# Side-chain choices in an antibody against a DUF2190 protein

The target is a bacterial DUF2190 domain-containing protein.

Target sequence: MTMRTISKSRRAGGPIPPYRIVKPGAVEGQVVLAAAPTDALKGTTGQLGVSSGERVDVDLGGIPEVELGGTVANGDPLTSDASGKAVKAQPVAGANVRIIGFADAAGTNGTVINYIFAPGVMQG

The binder is an antibody Fv with this starting sequence: VH: EVQLVQSGAEVKKPGESLKISCKGSGYTFSKSDLGWVRQMPGKGLEWMGDIEVDWDFTYYSEKFKVQVTISADKSISTAYLQWSSLKASDTAMYYCARHYLGLSSGLAYWGQGTLVTVSS VL: DIVMTQTPLSLSVTPGQPASISCRSSQSLFQFIPNIFLHWYLQKPGQSPQLLIYEASNRFEGVPDRFSGSGSGTDFTLKISRVEAEDVGVYYCMQGGQFPPTFGQGTKVEIK

Predicted structure:
Amino acid sequence: MTMRTISKSRRAGGPIPPYRIVKPGAVEGQVVLAAAPTDALKGTTGQLGVSSGERVDVDLGGIPEVELGGTVANGDPLTSDASGKAVKAQPVAGANVRIIGFADAAGTNGTVINYIFAPGVMQG
Amino acid sequence: EVQLVQSGAEVKKPGESLKISCKGSGYTFSKSDLGWVRQMPGKGLEWMGDIEVDWDFTYYSEKFKVQVTISADKSISTAYLQWSSLKASDTAMYYCARHYLGLSSGLAYWGQGTLVTVSS
Amino acid sequence: DIVMTQTPLSLSVTPGQPASISCRSSQSLFQFIPNIFLHWYLQKPGQSPQLLIYEASNRFEGVPDRFSGSGSGTDFTLKISRVEAEDVGVYYCMQGGQFPPTFGQGTKVEIK
């Protein structure tokens, strides 16, 4: 699907599969696979995975794609699971969760969907 | 029927290398996530690491990440757990198991285990 | 790391009677997302572990309906409504939602 997005090349600080959420790595300009709903979610990778040290295109805007790690409905706010896959953000009262954006389709674990890039913090 | 068949029991000496295997059948091996679990004699279960087979992505317990290597060969539907230098403390039962859906899901299908004995 | 604490560590049950095993996590398992990645396994004597309950309350295929799971937050329970001889073994809880995955220490169930 051809969607308008803003992408920038980053250095991978570890292996990163396709369509995954990334966070800042240990070194400036580096990204690594996101691993938690509290990580600083920077963007998502495209259809090509990369090995550690390779350059990876990271989608930082528009309507990019992401692999799901669970069931979402169209419009759900999205955060990262332990594998950098998108799952519905649903913080308990008073908890703060990082989001990468909002689902632009419904889907289930393992599917790739479009989402509206809108990083932020959501409180339950 | 999903099956995971592990290689046979091993008796080794400290310092030797070892590679044990886990062959999957009855499902699409390349689209699966596998874990390795250690059980020391008389003890509970310990997660060692996982592999996303499709992308050859490995995740390690901090305790094990410099001691073992997890890998897979999609062409023969086989995952591996490997030591470059065994210690007596590596004596344990080692299970491979397949995650039900993804890495956060339960380990739904288990191999029969491989007993590794390391003694001087 | 999330520590999973099971109680009791050992349980002796008269056949046909109920049994209940608790698993407590050191942190909430669903604070940020709806999924509860808390799983229960049974390891019968001399066998590999087998999945009983996934995501806190879902019975895996082929698991008898006398097994049920419940709980949320930090407190989870596995119940066996009528313990049978084939239920003997060690029961483990495991969380898979936050890296690294961690097991409880196990609960040994025996028949009187």

The site spans strands and loops, including a proline-rich stretch leading to Arg20 and a segment from Thr79 to Val97. Binder residues carry H: or L: for the heavy or light chain, and target residues have no prefix. Numbering is sequential along each chain. All structures and binding effects here are computed, not measured.

Each mutant is built on the best design so far, the incumbent, and compared with it.

## 1. H:F57W

Versus the starting design, H:F57W is predicted to bind worse. In CDR-H2, H:Phe57 rests against Pro15, Ile16 and Pro17. Tryptophan keeps Pro15 but trades the other two for Gly14 and Leu33, suggesting that the larger ring fits this stretch poorly.

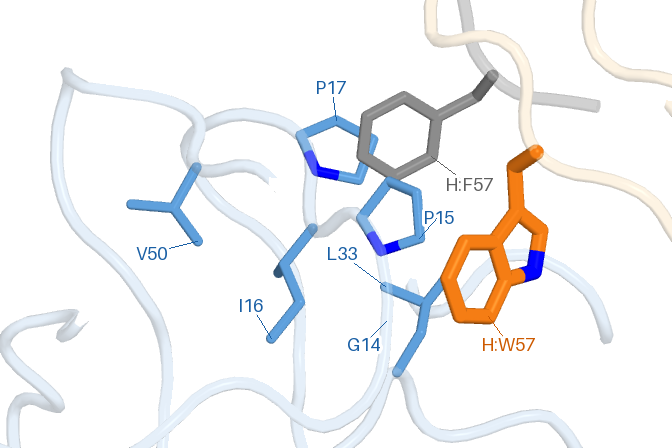
H:F57W beside Pro15, Ile16, Pro17 and Leu33, with the old side chain gray, the new one orange and target residues blue. Here and below, any dashes link polar atoms that lie close in one sampled model; some don't hold up in repeat predictions, and the text doesn't count them.

## 2. H:E52L

Predicted affinity after H:E52L is sharply reduced. H:Glu52, also in CDR-H2, forms a salt bridge with Arg20. Leucine cannot pair with that positive charge, a likely cause of the loss, though the mutant cannot be placed reliably on the target.

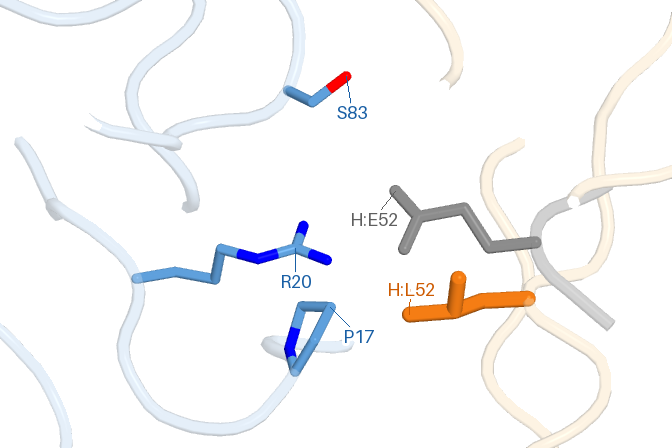
H:E52L with Pro17, Arg20 and Ser83.

## 3. L:F30G and L:F32Y

The computed affinity of the L:F30G, L:F32Y mutant comes out ahead, making it the incumbent. In CDR-L1, L:Phe32 contacts Pro37, Thr38, Asn96 and Val97, and shares a backbone hydrogen bond with Gln90. Tyrosine retains all this and adds Ala95. L:Phe30 only grazes Gln90 and Val92, and glycine still brushes Val92. The extra packing may help, but neither substitution can be credited alone.

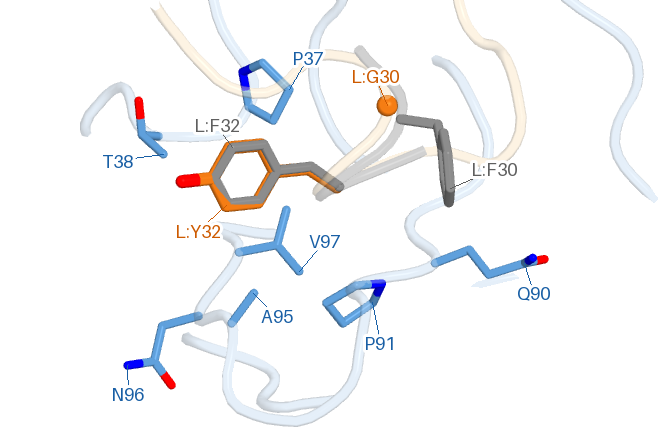
L:F30G and L:F32Y with Pro37, Thr38, Gln90 and Ala95 to Val97.

## 4. H:E52Y and H:W55L

The H:E52Y, H:W55L mutant is expected to bind far worse. It removes both the charge facing Arg20 and the CDR-H2 ring lying on Pro18. Its new contacts are uncertain, but the outcome is consistent with a need for the salt bridge.

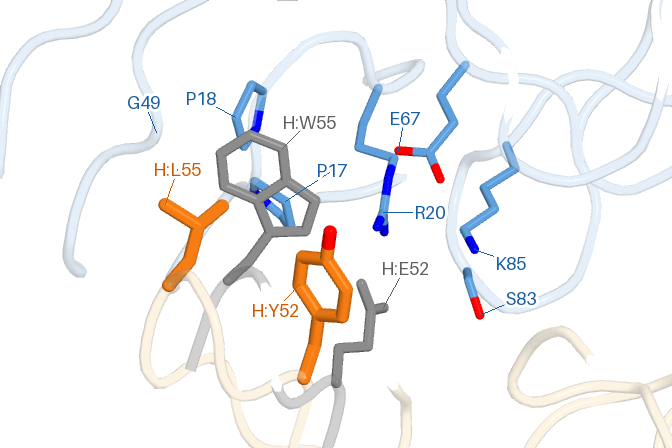
H:E52Y and H:W55L with Pro17, Pro18 and Arg20.

## 5. H:G102S and H:L103S

H:G102S with H:L103S leaves an equally good predicted binder. In CDR-H3, H:Gly102 skims Asn109 and H:Leu103 skims Ser83. H:Ser102 adds a faint contact with Gly69, H:Ser103 hydrogen-bonds to Ser83, and the H:Leu101 backbone bonds to Asn109. These bonds may merely replace bonds to water. The incumbent stays.

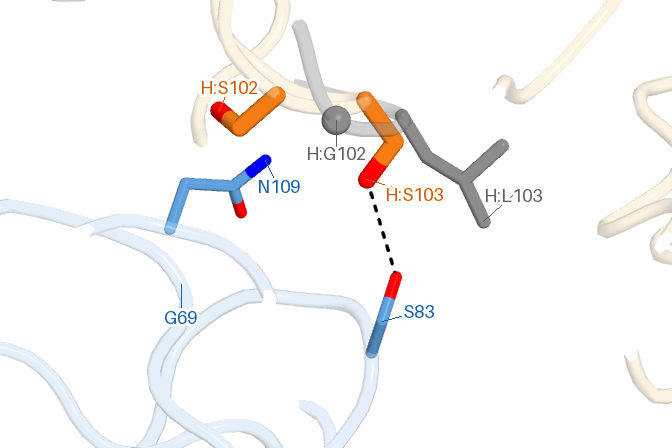
H:G102S and H:L103S with Gly69, Ser83 and Asn109.

## 6. H:G102Y

Versus the incumbent, H:G102Y is modelled to bind far worse. Tyrosine packs against Asn109, which glycine hardly reaches, and the H:Leu101 backbone again bonds to that residue. These gains do not explain the loss. Since serine is tolerated in mutant 5, the loop may lack room for a large ring.

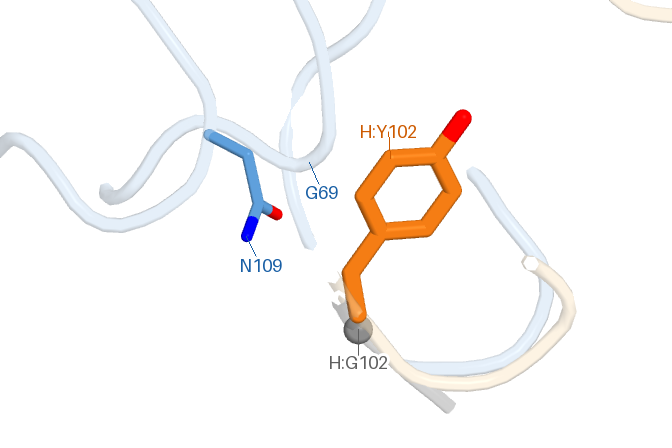
H:G102Y with Gly69 and Asn109.

## 7. H:L101Q

Computed affinity after H:L101Q is essentially unchanged, so leucine stays. A glancing contact between this CDR-H3 position and Asn109 becomes a backbone hydrogen bond. Such a bond needs no glutamine side chain, and it has so far brought no net gain.

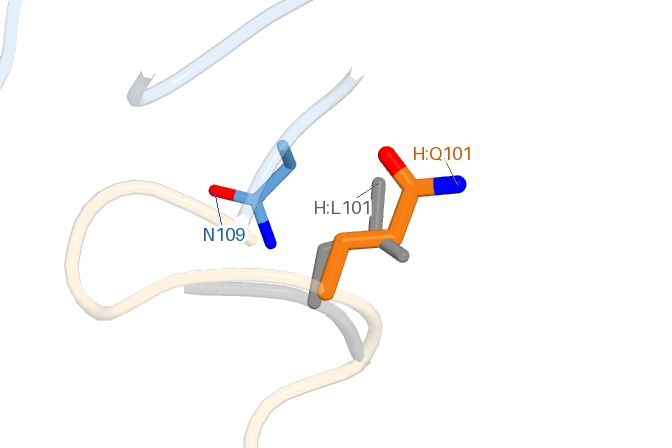
H:L101Q with Asn109.

## 8. H:W55F and H:Y59V

The predicted affinity of the H:W55F, H:Y59V mutant comes out about even, and neither substitution is kept. H:Trp55 lies on Pro18, while phenylalanine covers Pro17 and Pro18. Further along CDR-H2, H:Tyr59 hydrogen-bonds to Arg20 and contacts Leu33, whereas valine has no lasting partner. H:Leu101 also gains packing against Asn109. Either the tyrosine contributes little, or gains offset its loss.

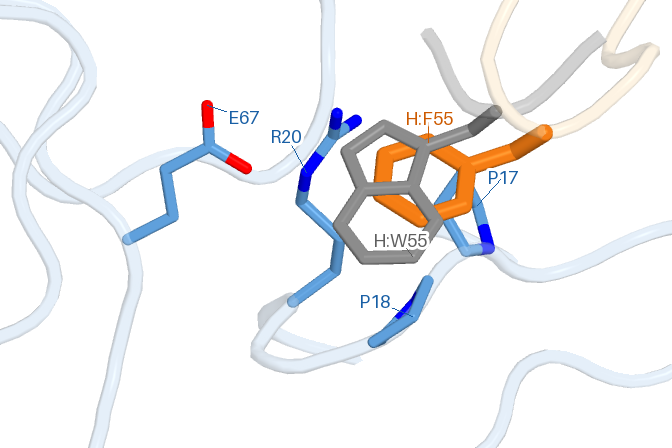
H:W55F with Pro17, Pro18, Arg20 and Glu67.

## 9. H:S104E and L:I33T

H:S104E with L:I33T leaves predicted binding about level, so the incumbent stands. In CDR-H3, H:Ser104 scarcely meets Ala82. Glutamate packs against Ala82 and Asp81, but brings its negative charge close to the aspartate's. In CDR-L1, the packing of L:Ile33 on Val87 gives way to light threonine contacts with Thr79, Val87, Lys88 and Gln90. Gains and penalties may cancel.

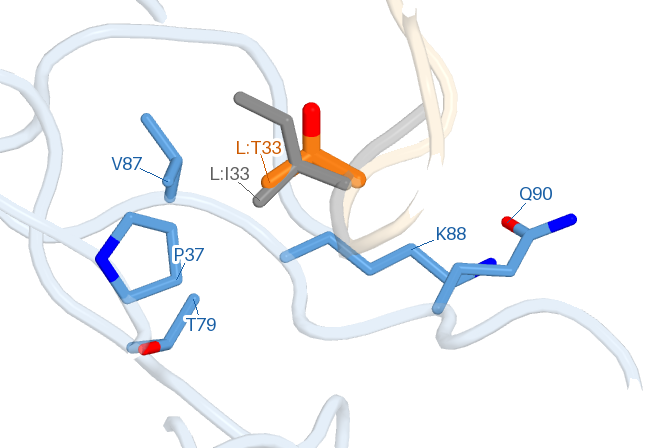
L:I33T with Thr79, Val87, Lys88 and Gln90.

## 10. L:I33F

L:I33F leaves the Fv a weaker predicted binder. Phenylalanine keeps isoleucine's contact with Val87 and reaches Pro37, but neighbouring L:Tyr32 loses Ala95. A second ring here may crowd the first.

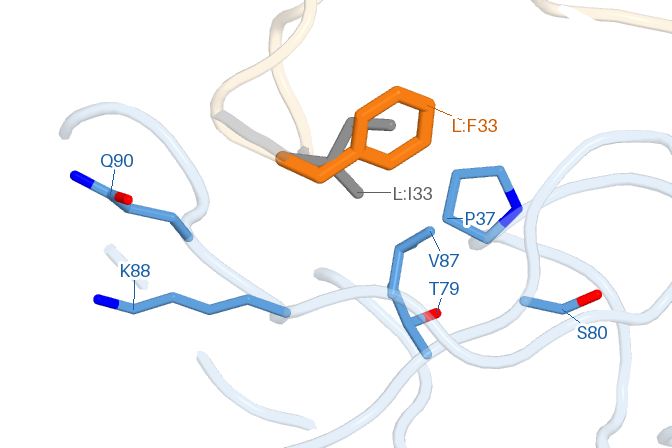
L:I33F with Pro37, Val87, Lys88 and Gln90.

## 11. L:Y32M

Versus the incumbent, L:Y32M is computed to bind worse. Methionine preserves the backbone bond to Gln90 and the contacts with Pro37, Thr38 and Val97, but loses Ala95 and Asn96. A flexible chain apparently covers this patch less well than a broad ring.

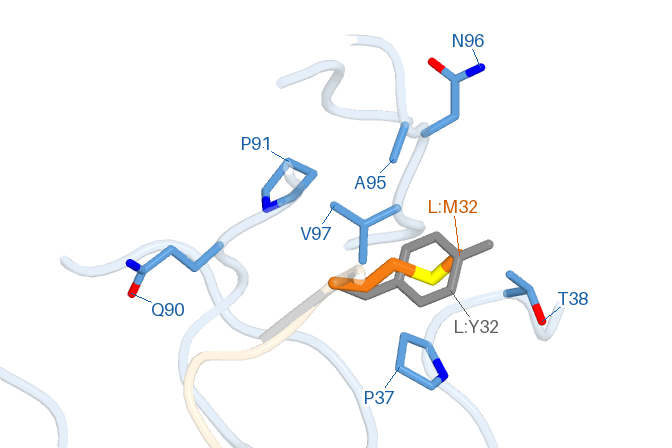
L:Y32M with Pro37, Thr38, Gln90 and Ala95 to Val97.

## 12. H:S104M

Predicted affinity after H:S104M is improved, and this mutant becomes the incumbent. Methionine settles against Ala82, which serine only brushes. L:Phe99 also gains contact with Ala82, while H:Tyr59 loses Leu33. Covering the alanine's methyl group without adding charge near Asp81 plausibly explains the gain.

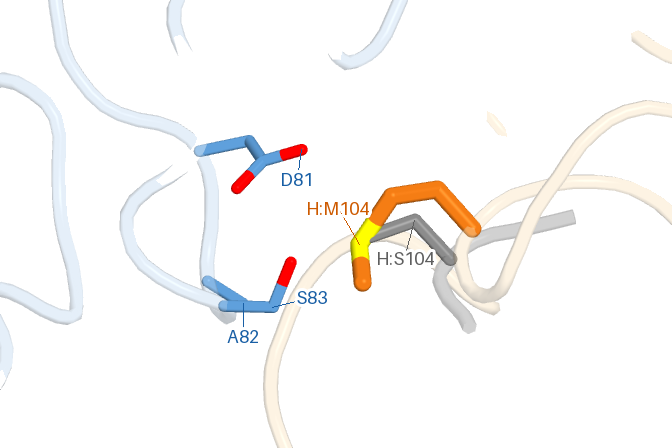
H:S104M with Asp81, Ala82 and Ser83.

## 13. L:F37Y

The modelled affinity of the L:F37Y mutant comes out ahead, and the substitution is carried forward. L:Phe37, in CDR-L1, has no persistent target contact, and tyrosine only just reaches Gly69. So slight a contact does not explain the benefit of the added hydroxyl.

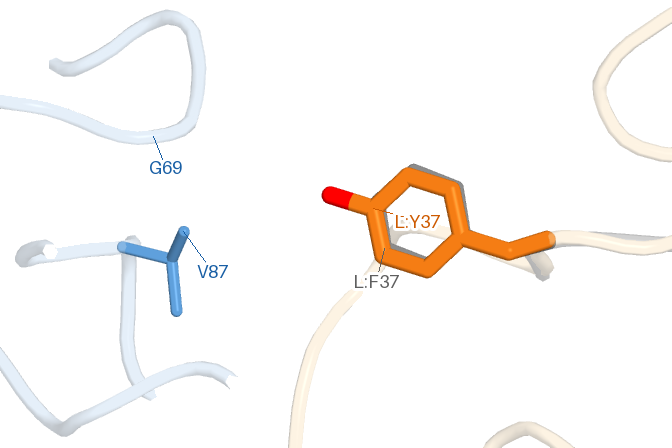
L:F37Y with Gly69 and Val87.

## 14. H:F57V and H:M104Q

The H:F57V, H:M104Q mutant is expected to bind better and becomes the incumbent. H:Phe57 by now contacts Pro15, Ile16, Pro17 and Leu33, and the smaller valine keeps all but Ile16. H:Gln104 retains methionine's packing on Ala82 and adds a hydrogen bond to that residue's backbone.

Elsewhere, H:Glu52 gains a hydrogen bond to Ser83, and H:Trp55 reaches Gly49 and Val50. The H:Leu101 backbone loses a bond to Asn109, and L:Phe99 leaves Ala82. The interface seems to resettle, and the two substitutions' effects cannot be separated.

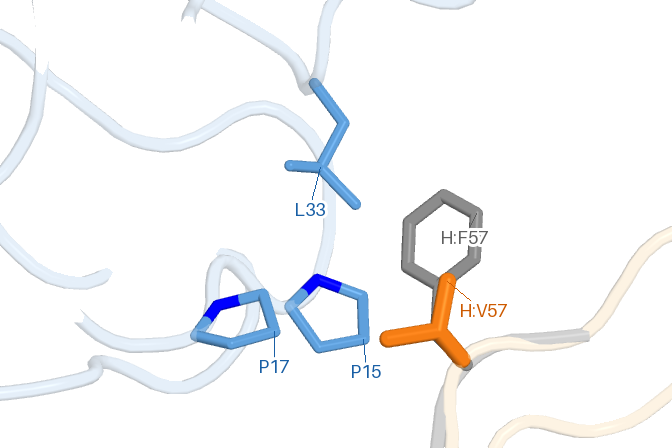
H:F57V with Pro15, Pro17 and Leu33, the old binder superimposed on the new pose.

## 15. H:E52A and H:L103N

H:E52A with H:L103N leaves a far weaker predicted binder. Alanine loses both of glutamate's partners, Arg20 and Ser83, and H:Trp55 slips off Val50. H:Asn103 hydrogen-bonds to Ser83, which leucine only grazes. Given mutant 2, the missing salt bridge is the likeliest cause.

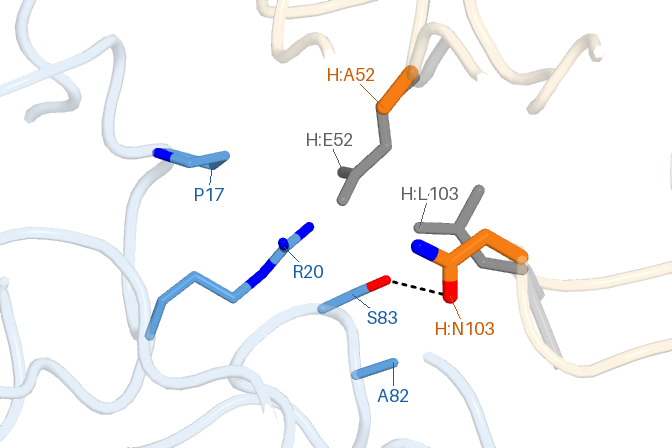
H:E52A and H:L103N with Pro17, Arg20, Ala82 and Ser83.

## What the target wants

Mutant 14 is the best design overall and is predicted to bind far better than the start. It carries H:F57V, H:S104Q, L:F30G, L:F32Y and L:F37Y.

Final sequence: VH: EVQLVQSGAEVKKPGESLKISCKGSGYTFSKSDLGWVRQMPGKGLEWMGDIEVDWDVTYYSEKFKVQVTISADKSISTAYLQWSSLKASDTAMYYCARHYLGLQSGLAYWGQGTLVTVSS VL: DIVMTQTPLSLSVTPGQPASISCRSSQSLGQYIPNIYLHWYLQKPGQSPQLLIYEASNRFEGVPDRFSGSGSGTDFTLKISRVEAEDVGVYYCMQGGQFPPTFGQGTKVEIK

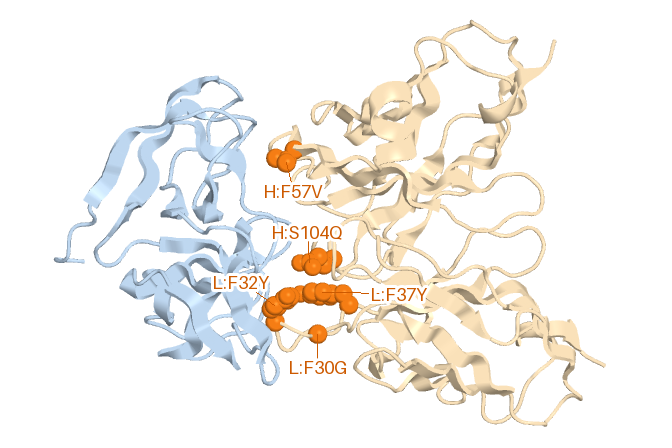
The final complex, with the target pale blue, the binder pale orange and side chains that differ from the start as orange spheres.

On the heavy chain, the predictions favor H:Glu52 paired with Arg20, since every mutant lacking it falls far behind. Beside it, they support an aromatic ring at H:55 over Pro17 and Pro18, and a hydrophobic residue smaller than tryptophan at H:57. At H:104 they favor an uncharged side chain long enough to cover Ala82: methionine, or glutamine in combination with H:Val57.

On the light chain, L:Gln31 and L:Tyr32 make backbone hydrogen bonds with Val92 and Gln90 respectively, while L:Pro34 rests on Lys88 and Gln90. The predictions favor an aromatic ring at L:32, a compact side chain such as isoleucine at L:33 against Val87, and tyrosine at L:37.

They disfavor large rings at H:102 and L:33, and show no clear reward for extra hydrogen bonds from H:101 or H:103.